Target, a PemK-like protein from Mucilaginibacter: MNIRQRDIIEIAFYTGKKPEAHPAIVVSTDAIYEIEGFFCAILLSTKNIFPEFTYEVKPEMINSPRNQRTGYAVCHMVQQFYPEDVITRTGASLKTETFLKVIAKVQAVVFGIGE

Starting antibody Fv: VH: EVQLQQSGPELVKPGASVKMSCKASGYTLRNDFIHWVKQKPGQGLEWIGYIRLYYGSTKYNEKFKGKATLTSDKSSSTAYMELSSLTSEDSAVYYCARNRLMQYWGQGTLVTVSA VL: DIVMTQSPATLSVTPGDRVSLSCRASQSDIQVLHWYRQKSHESPRLLIKYTKFLLSGIPSRFSGSGSGSDFTLSINSVEPEDVGVYYCQNNHLFIYTFGSGTKLEIK

Here is the predicted structure of the unmutated complex.
Amino acid sequence: MNIRQRDIIEIAFYTGKKPEAHPAIVVSTDAIYEIEGFFCAILLSTKNIFPEFTYEVKPEMINSPRNQRTGYAVCHMVQQFYPEDVITRTGASLKTETFLKVIAKVQAVVFGIGE
Amino acid sequence: EVQLQQSGPELVKPGASVKMSCKASGYTLRNDFIHWVKQKPGQGLEWIGYIRLYYGSTKYNEKFKGKATLTSDKSSSTAYMELSSLTSEDSAVYYCARNRLMQYWGQGTLVTVSA
Amino acid sequence: DIVMTQSPATLSVTPGDRVSLSCRASQSDIQVLHWYRQKSHESPRLLIKYTKFLLSGIPSRFSGSGSGSDFTLSINSVEPEDVGVYYCQNNHLFIYTFGSGTKLEIK
Repeated sequence: MNIRQRDIIEIAFYTGKKPEAHPAIVVSTDAIYEIEGFFCAILLSTKNIFPEFTYEVKPEMINSPRNQRTGYAVCHMVQQFYPEDVITRTGASLKTETFLKVIAKVQAVVFGIGE
Repeated sequence: EVQLQQSGPELVKPGASVKMSCKASGYTLRNDFIHWVKQKPGQGLEWIGYIRLYYGSTKYNEKFKGKATLTSDKSSSTAYMELSSLTSEDSAVYYCARNRLMQYWGQGTLVTVSA
Repeated sequence: DIVMTQSPATLSVTPGDRVSLSCRASQSDIQVLHWYRQKSHESPRLLIKYTKFLLSGIPSRFSGSGSGSDFTLSINSVEPEDVGVYYCQNNHLFIYTFGSGTKLEIK
């Protein structure tokens, strides 16, 4: 099964001693996954601990078969994952317009580009 | 369908070498791992090492360095394990397993070392 | 060198029993732990990844828990098809270690 850019998935992630199924937004291109077999994602958190580095994602910004809560894309923490790290395939994805704004935030806070 | 097909059983003499194969079917990712695992009759599982099928890079259990040699042929999606200087302690079933979590397993190759 | 010790070595049960299989690591702070089952004359099968997440097709009677050095696989109502040898497995810095195994059998 393919992991695609803009997908919202749940990954195994340790925030302490125990793993949690944590929502994440796939930010890498499909080509990286198809060629290398990994993908890059940022977490989608319900807590806004570092507001200067996050982008608010409201439910209307998501194509989802389930209700979603407002979340915060943690744009300064881009991480590499493998398909076996995926716990749940939600079927949800970030709408394209919102995804582009999230990527602009990543560019600004990680690379200092555009702001 | 079986994703990993291993070569048939081997009956070999002490002091000889044996080379067995593990052919991966389906889509091959560049970061595919092929693990090798030993199981003596009536005993548990012992990790030997892995090879990254595309890149050819390896990692070994220290116990098997000098005993096992892992190679691959990416054009045929086939991994190989060679066992050298065989003794009766090498009589076992040898499995290959695919991906970082060993989610997909071959059927095993029985090696019998007999004088 | 991490050693994973499973207990008991053999567990004989009656269908319907609630069982727990223990896996203890020689080191603390184990984060990556998986569970496999090997039925007689079969290859191992991955049941639970990352301590507690069931693979697709694994019945909900299975669960996993634990942290640090102590991990548990539980079956809340054993069925005859659950017989086999259960192995825990750790991956630490790309070194993979299987536990000693627990054989589950029906009385």

The site includes an acidic helical stretch and adjoining loop (Y33 to F38), a second acidic patch (Y82 to I87), and the strands and loop from A12 to A21. Binder residues carry HC (heavy chain) or LC (light chain), and unlabelled residues are the target's. Numbering is sequential along each chain. All structures and binding effects here are computed predictions, not experimental findings. Each variant is built on, and compared with, the running best.

## Variant 1

Q: HC R30, in CDR-H1, packs against I35 and forms a salt bridge with E36. LC V32 grazes Y14. Which way would HC R30Y with LC V32I move predicted binding?

A: Sharply downward, with no reliable pose. Losing a positive charge beside E36 may contribute, but the edits are not tested separately.

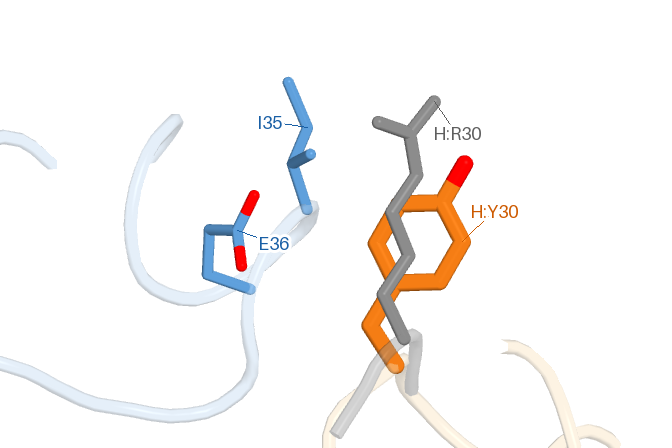
HC R30Y near I35 and E36, with the old side chain gray, the new one orange and target residues blue. Throughout, dashed lines are the polar contacts of just the one model drawn; only those that persist from model to model count as bonds in the text.

## Variant 2

Q: HC N99 rests against E84, while LC Y50, in CDR-L2, contacts A12 and hydrogen-bonds to D85. Is HC N99I with LC Y50M predicted to be beneficial, detrimental or neutral?

A: Strongly detrimental. No convincing complex emerges. Both edits put nonpolar side chains beside carboxylates, which probably suits this patch poorly.

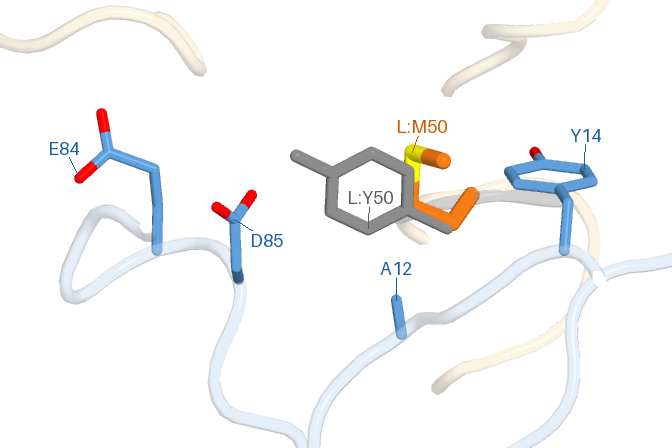
LC Y50M on the earlier pose, near A12, Y14, E84 and D85.

## Variant 3

Q: HC Y55 hydrogen-bonds to E36, HC L101 contacts E84, LC Y50 bonds to D85, and LC F53 covers P19 to A21 and I87. Is predicted binding up, down or flat with HC Y55P/L101W and LC Y50D/F53E?

A: Far down, and the pose is uncertain. Two hydroxyl donors disappear and two negative charges arrive near acidic residues, any of which could hurt.

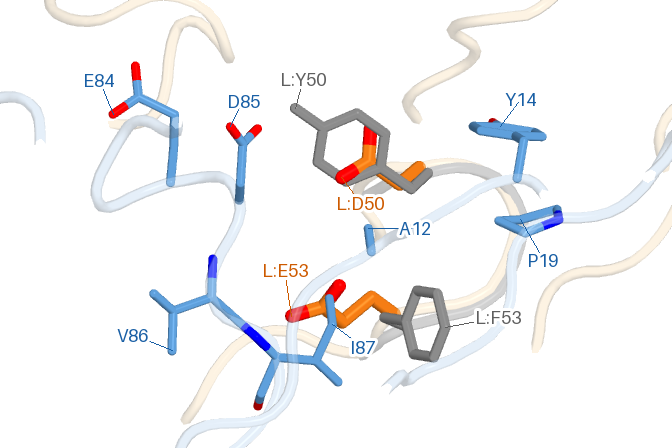
LC Y50D/F53E on the earlier pose, near A12, P19, D85 and I87.

## Variant 4

Q: HC L29, in CDR-H1, touches only G37. In what direction, if any, would HC L29Y move predicted binding?

A: Strongly upward, making this the running best. The tyrosine lies against Y33, E34, E36 and G37, and HC Y27 gains a hydrogen bond to the E34 backbone. The larger ring likely covers helix surface that leucine leaves bare.

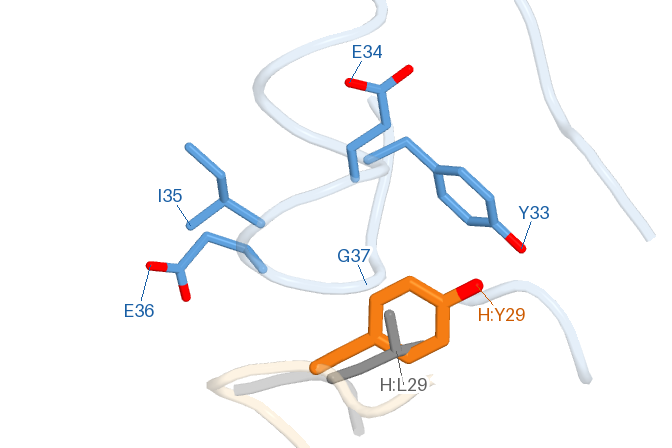
HC L29Y beside the stretch from Y33 to G37.

## Variant 5

Q: HC Y29 spans Y33, E34, E36 and G37. HC R100, in CDR-H3, contacts Y82 and E84, bonding to the latter through its backbone. Which predicted label fits HC Y29R/R100K: beneficial, detrimental or neutral?

A: Beneficial, and both edits carry forward. HC R29 hydrogen-bonds to Y33 and still touches G37. HC K100 keeps the backbone bond and makes a salt bridge with D85, which the running best had lacked. Either new polar contact could explain the gain.

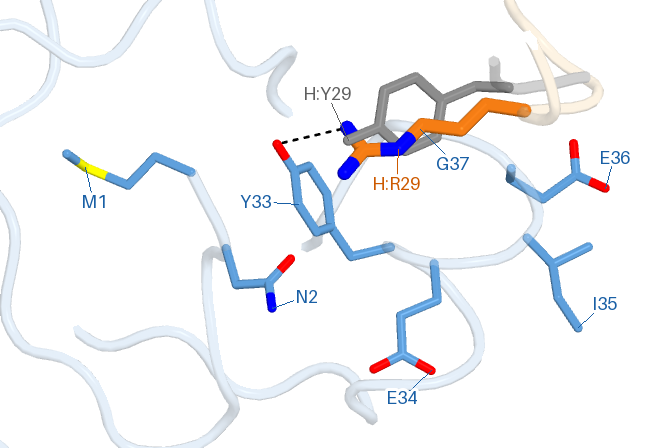
HC Y29R with Y33, E34, E36 and G37.

## Variant 6

Q: LC T51, in CDR-L2, sits against P19. Does LC T51M send predicted binding up, down or leave it flat?

A: Down. Methionine still touches P19, and HC K100 gains contact with E84, but LC V32 loses Y14. The longer side chain may disturb the neighbouring CDR-L1 packing.

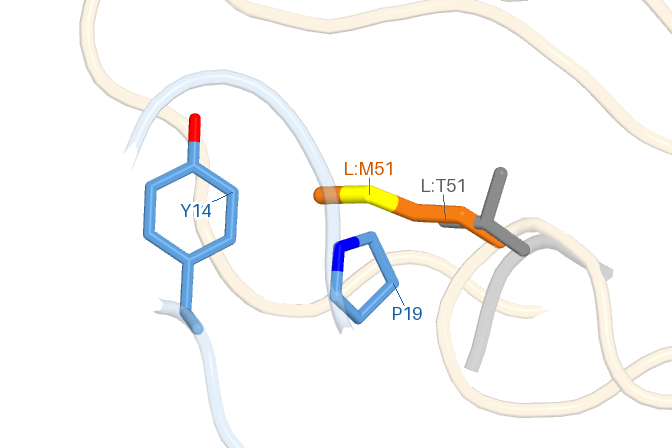
LC T51M beside Y14 and P19.

## Variant 7

Q: HC Y55 bonds to E36. LC Y50 lies against A12 and Y14 and bonds to D85. Where would HC Y55E with LC Y50V move predicted binding?

A: Steeply downward, leaving no trustworthy pose. Glutamate would probably repel E36, and valine offers neither tyrosine's reach nor its hydroxyl.

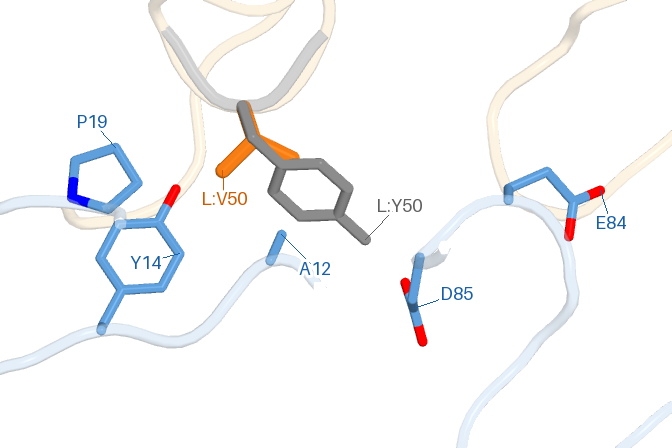
LC Y50V on the earlier pose, near A12, Y14, P19 and D85.

## Variant 8

Q: Framework residue LC K49 hydrogen-bonds to the backbones of E84 and V86, and LC F94, in CDR-L3, contacts Y82. Should LC K49F/F94L be expected to prove beneficial, detrimental or neutral?

A: Highly detrimental. The binder has no clear placement. Phenylalanine cannot donate lysine's hydrogen bonds, and leucine may cover Y82 less well.

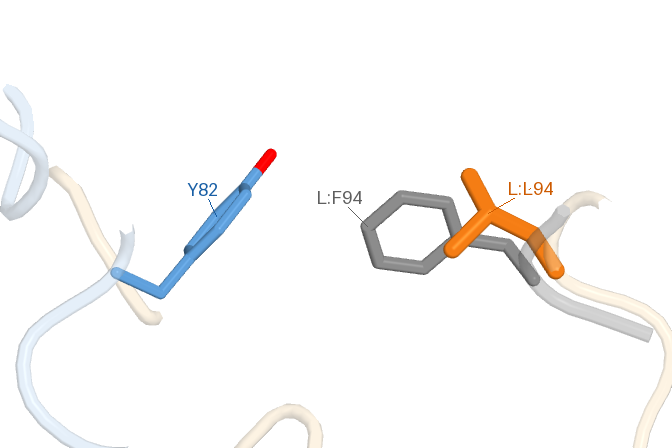
LC F94L on the earlier pose, near Y82.

## Variant 9

Q: HC N31 contacts E36 and F38 and bonds to Y82. LC L33 brushes Y14, LC Y50 touches Y14 and bonds to D85, and LC T51 meets P19. Up, down or flat: what is predicted for HC N31H with LC L33V/Y50F/T51I?

A: Far down. HC H31 and LC I51 keep their predecessors' contacts, while LC V33 has no lasting ones. LC F50 loses both the D85 bond and Y14. The missing hydroxyl is a plausible cause, though it is one change among four.

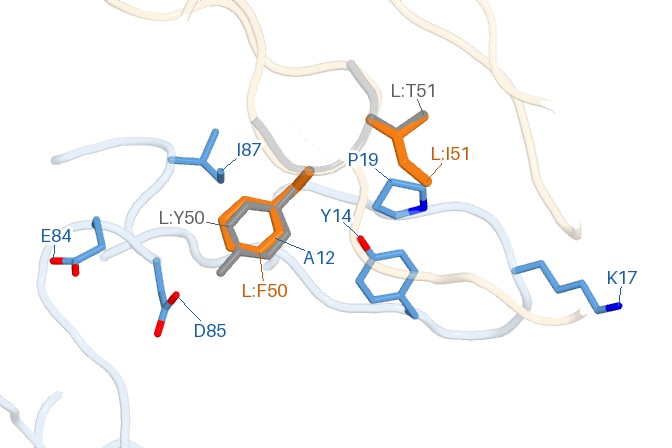
LC Y50F/T51I with A12, Y14, P19 and D85.

## Variant 10

Q: HC F33 just reaches Y82, and HC L101, in CDR-H3, leans on E84. Which way would HC F33I/L101H shift predicted binding?

A: Sharply downward, with no dependable pose. These modest contacts do not explain so large a loss, so the residues may also support loop shape.

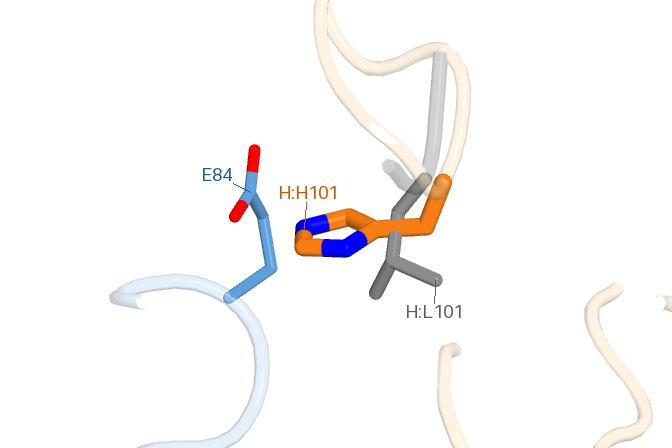
HC L101H on the earlier pose, near E84.

## Variant 11

Q: HC R29 bonds to Y33, HC N31 to E36 and Y82, and LC Q31 to Y14, which LC L33 skims. Is HC R29Q/N31L with LC Q31W/L33F predicted to be beneficial, detrimental or neutral?

A: Detrimental. HC Q29 bonds to the Y33 backbone but no longer packs against that residue, and HC L31 loses the Y82 bond. LC W31 adds contact with K17, while LC F33 makes no stable contact. A poorer CDR-H1 fit may outweigh the gains.

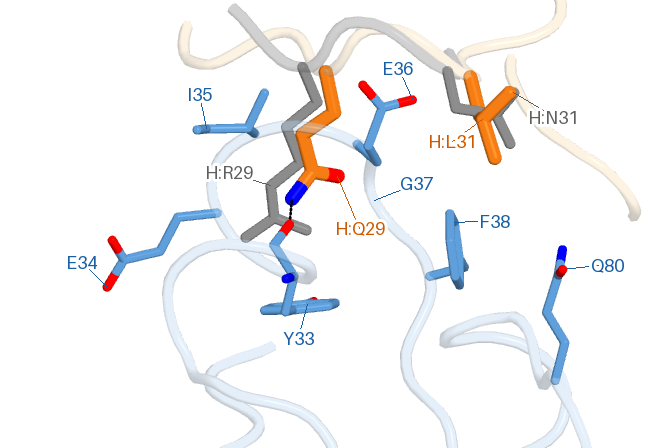
HC R29Q/N31L with Y33, E36, G37 and F38.

## Variant 12

Q: HC N31 pairs backbone to backbone with E36, touches F38 and bonds to Y82. HC N99 hardly reaches E84. Is predicted binding up, down or flat with HC N31S/N99S?

A: Up, giving a new running best. HC S31 keeps the pairing and trades the Y82 bond for another to the E36 backbone. HC S99 and the HC L101 backbone both now bond to E84. Small hydroxyl side chains seem to fit these polar spots, though their separate shares are unknown.

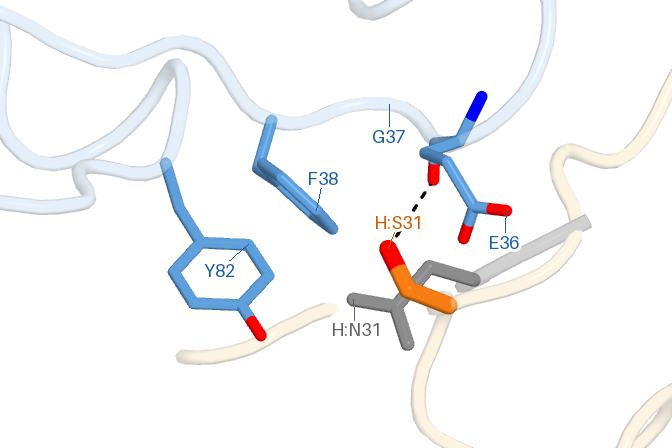
HC N31S with E36, G37, F38 and Y82.

## Variant 13

Q: HC R29 bonds to Y33, and HC D32 grazes E36. LC Q31 contacts Y14 and bonds to it through its backbone, while LC H92 has no regular partner. In what direction would HC R29Y/D32E with LC Q31I/H92D move predicted binding?

A: Upward, and all four edits carry forward. HC Y29 covers E34, E36 and G37, and the LC S28 backbone gains a bond to K17. However, LC I31 only brushes Y14, LC F53 leaves P19, and neither new acid holds a target contact. The contacts do not clearly explain this gain.

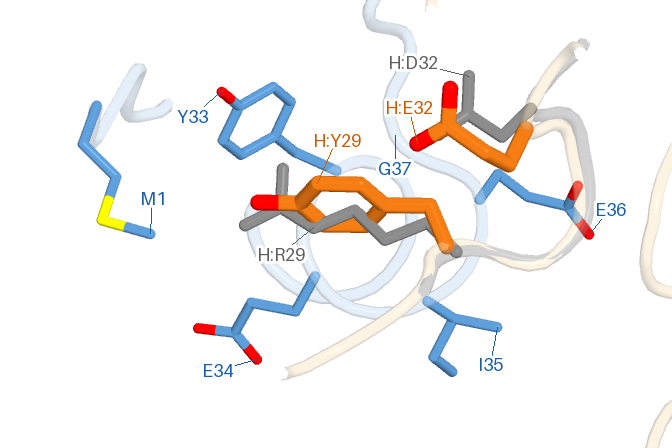
HC R29Y/D32E beside Y33, E34, E36 and G37.

## Variant 14

Q: HC Y55 bonds to E36, the HC L101 backbone to E84, and LC Y50 to D85, while LC T51 touches P19. Is the prediction for HC Y55I/L101F with LC Y50W/T51S beneficial, detrimental or neutral?

A: Strongly detrimental. All three hydrogen bonds vanish, as does the backbone pairing of HC S31 with E36. LC W50 still touches A12 and P19, but LC S51 loses contact. Added ring bulk apparently cannot replace the polar network.

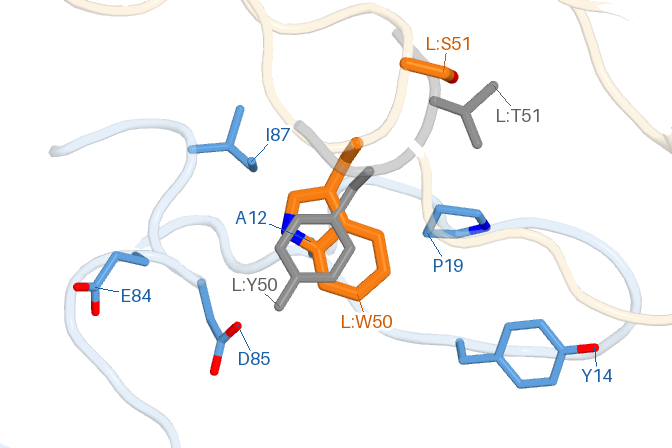
LC Y50W/T51S with A12, Y14, P19 and D85.

## Variant 15

Q: HC Y29 covers E34, E36 and G37, and HC R52 bonds to Y82. LC K49 bonds to the E84 and V86 backbones, and LC K52 to the P19 backbone and, by a salt bridge, E20. Up, down or flat: how does HC Y29T/R52K with LC K49N/K52F affect predicted binding?

A: Down. HC T29 bonds to the E36 backbone but gives up E34, and HC K52 retains Y82. LC N49 bonds only to E84, while LC F52 swaps its polar contacts for packing against K18 and P19. Shorter reach and lost positive charge are likely costs.

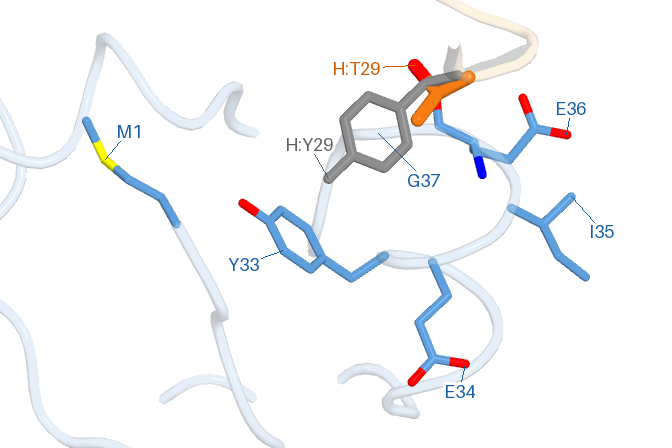
HC Y29T beside Y33, E34, E36 and G37.

## Variant 16

Q: HC F33 contacts Y82, HC Y55 bonds to E36, LC Y50 bonds to D85, and LC T51 meets P19. Which way would HC F33G/Y55F with LC Y50R/T51I move predicted binding?

A: Far downward, without a settled pose. Glycine removes the ring against Y82, and phenylalanine cannot bond to E36. Arginine could in principle pair with D85, but does not rescue this combination.

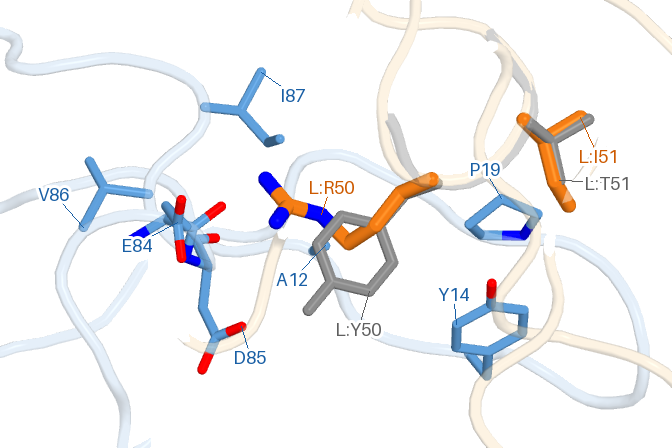
LC Y50R/T51I on the earlier pose, near Y14, P19, E84 and D85.

## Variant 17

Q: HC Y29 lies along the acidic helix, HC S99 and HC L101 bond to E84, and LC Y50 bonds to D85. Is HC Y29I/S99D/L101Y with LC Y50I predicted to be beneficial, detrimental or neutral?

A: Severely detrimental, and no credible pose is found. Aspartate probably repels E84, while the isoleucines give up ring surface and the D85 bond.

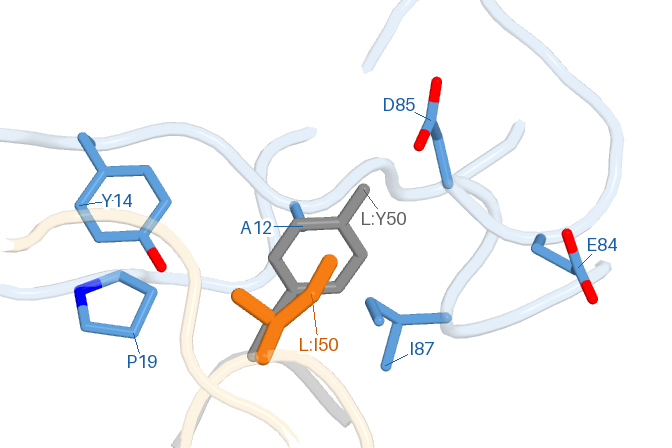
LC Y50I on the earlier pose, near A12, Y14, P19 and D85.

## What the target wants

The overall best is variant 13, carrying HC L29Y/N31S/D32E/N99S/R100K and LC Q31I/H92D. It is predicted to bind far better than the start, and its interface is modelled with confidence.

Final sequence: VH: EVQLQQSGPELVKPGASVKMSCKASGYTYRSEFIHWVKQKPGQGLEWIGYIRLYYGSTKYNEKFKGKATLTSDKSSSTAYMELSSLTSEDSAVYYCARSKLMQYWGQGTLVTVSA VL: DIVMTQSPATLSVTPGDRVSLSCRASQSDIIVLHWYRQKSHESPRLLIKYTKFLLSGIPSRFSGSGSGSDFTLSINSVEPEDVGVYYCQNNDLFIYTFGSGTKLEIK

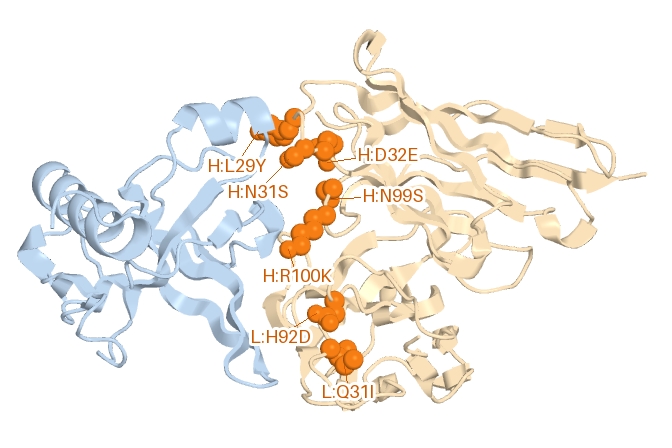
The final complex, with the target pale blue, the binder pale orange and side chains that differ from the start as orange spheres.

Along Y33 to F38, the predictions favor a large side chain at HC 29, where tyrosine gives the only gain traced to a single edit and arginine also serves. They favor serine at HC 31 and keeping HC R30 and HC Y55 against E36.

Around E84 and D85, they favor hydrogen-bond donors and positive charge: HC S99, HC K100, LC K49 and LC Y50, with HC L101 lending its backbone. HC F33, HC R52 and LC F94 hold Y82. On the strands, they favor compact LC T51 against P19, LC K52 opposite E20, and the LC F53 ring over A21 and I87.

The predictions argue against acids facing E36, E84 or D85, a longer side chain at LC 51, and nonpolar replacements for donors. Every variant replacing LC Y50, HC Y55 or HC L101 fares far worse in the models. Those edits always come with others, so these residues are worth keeping even though their individual contributions remain unknown.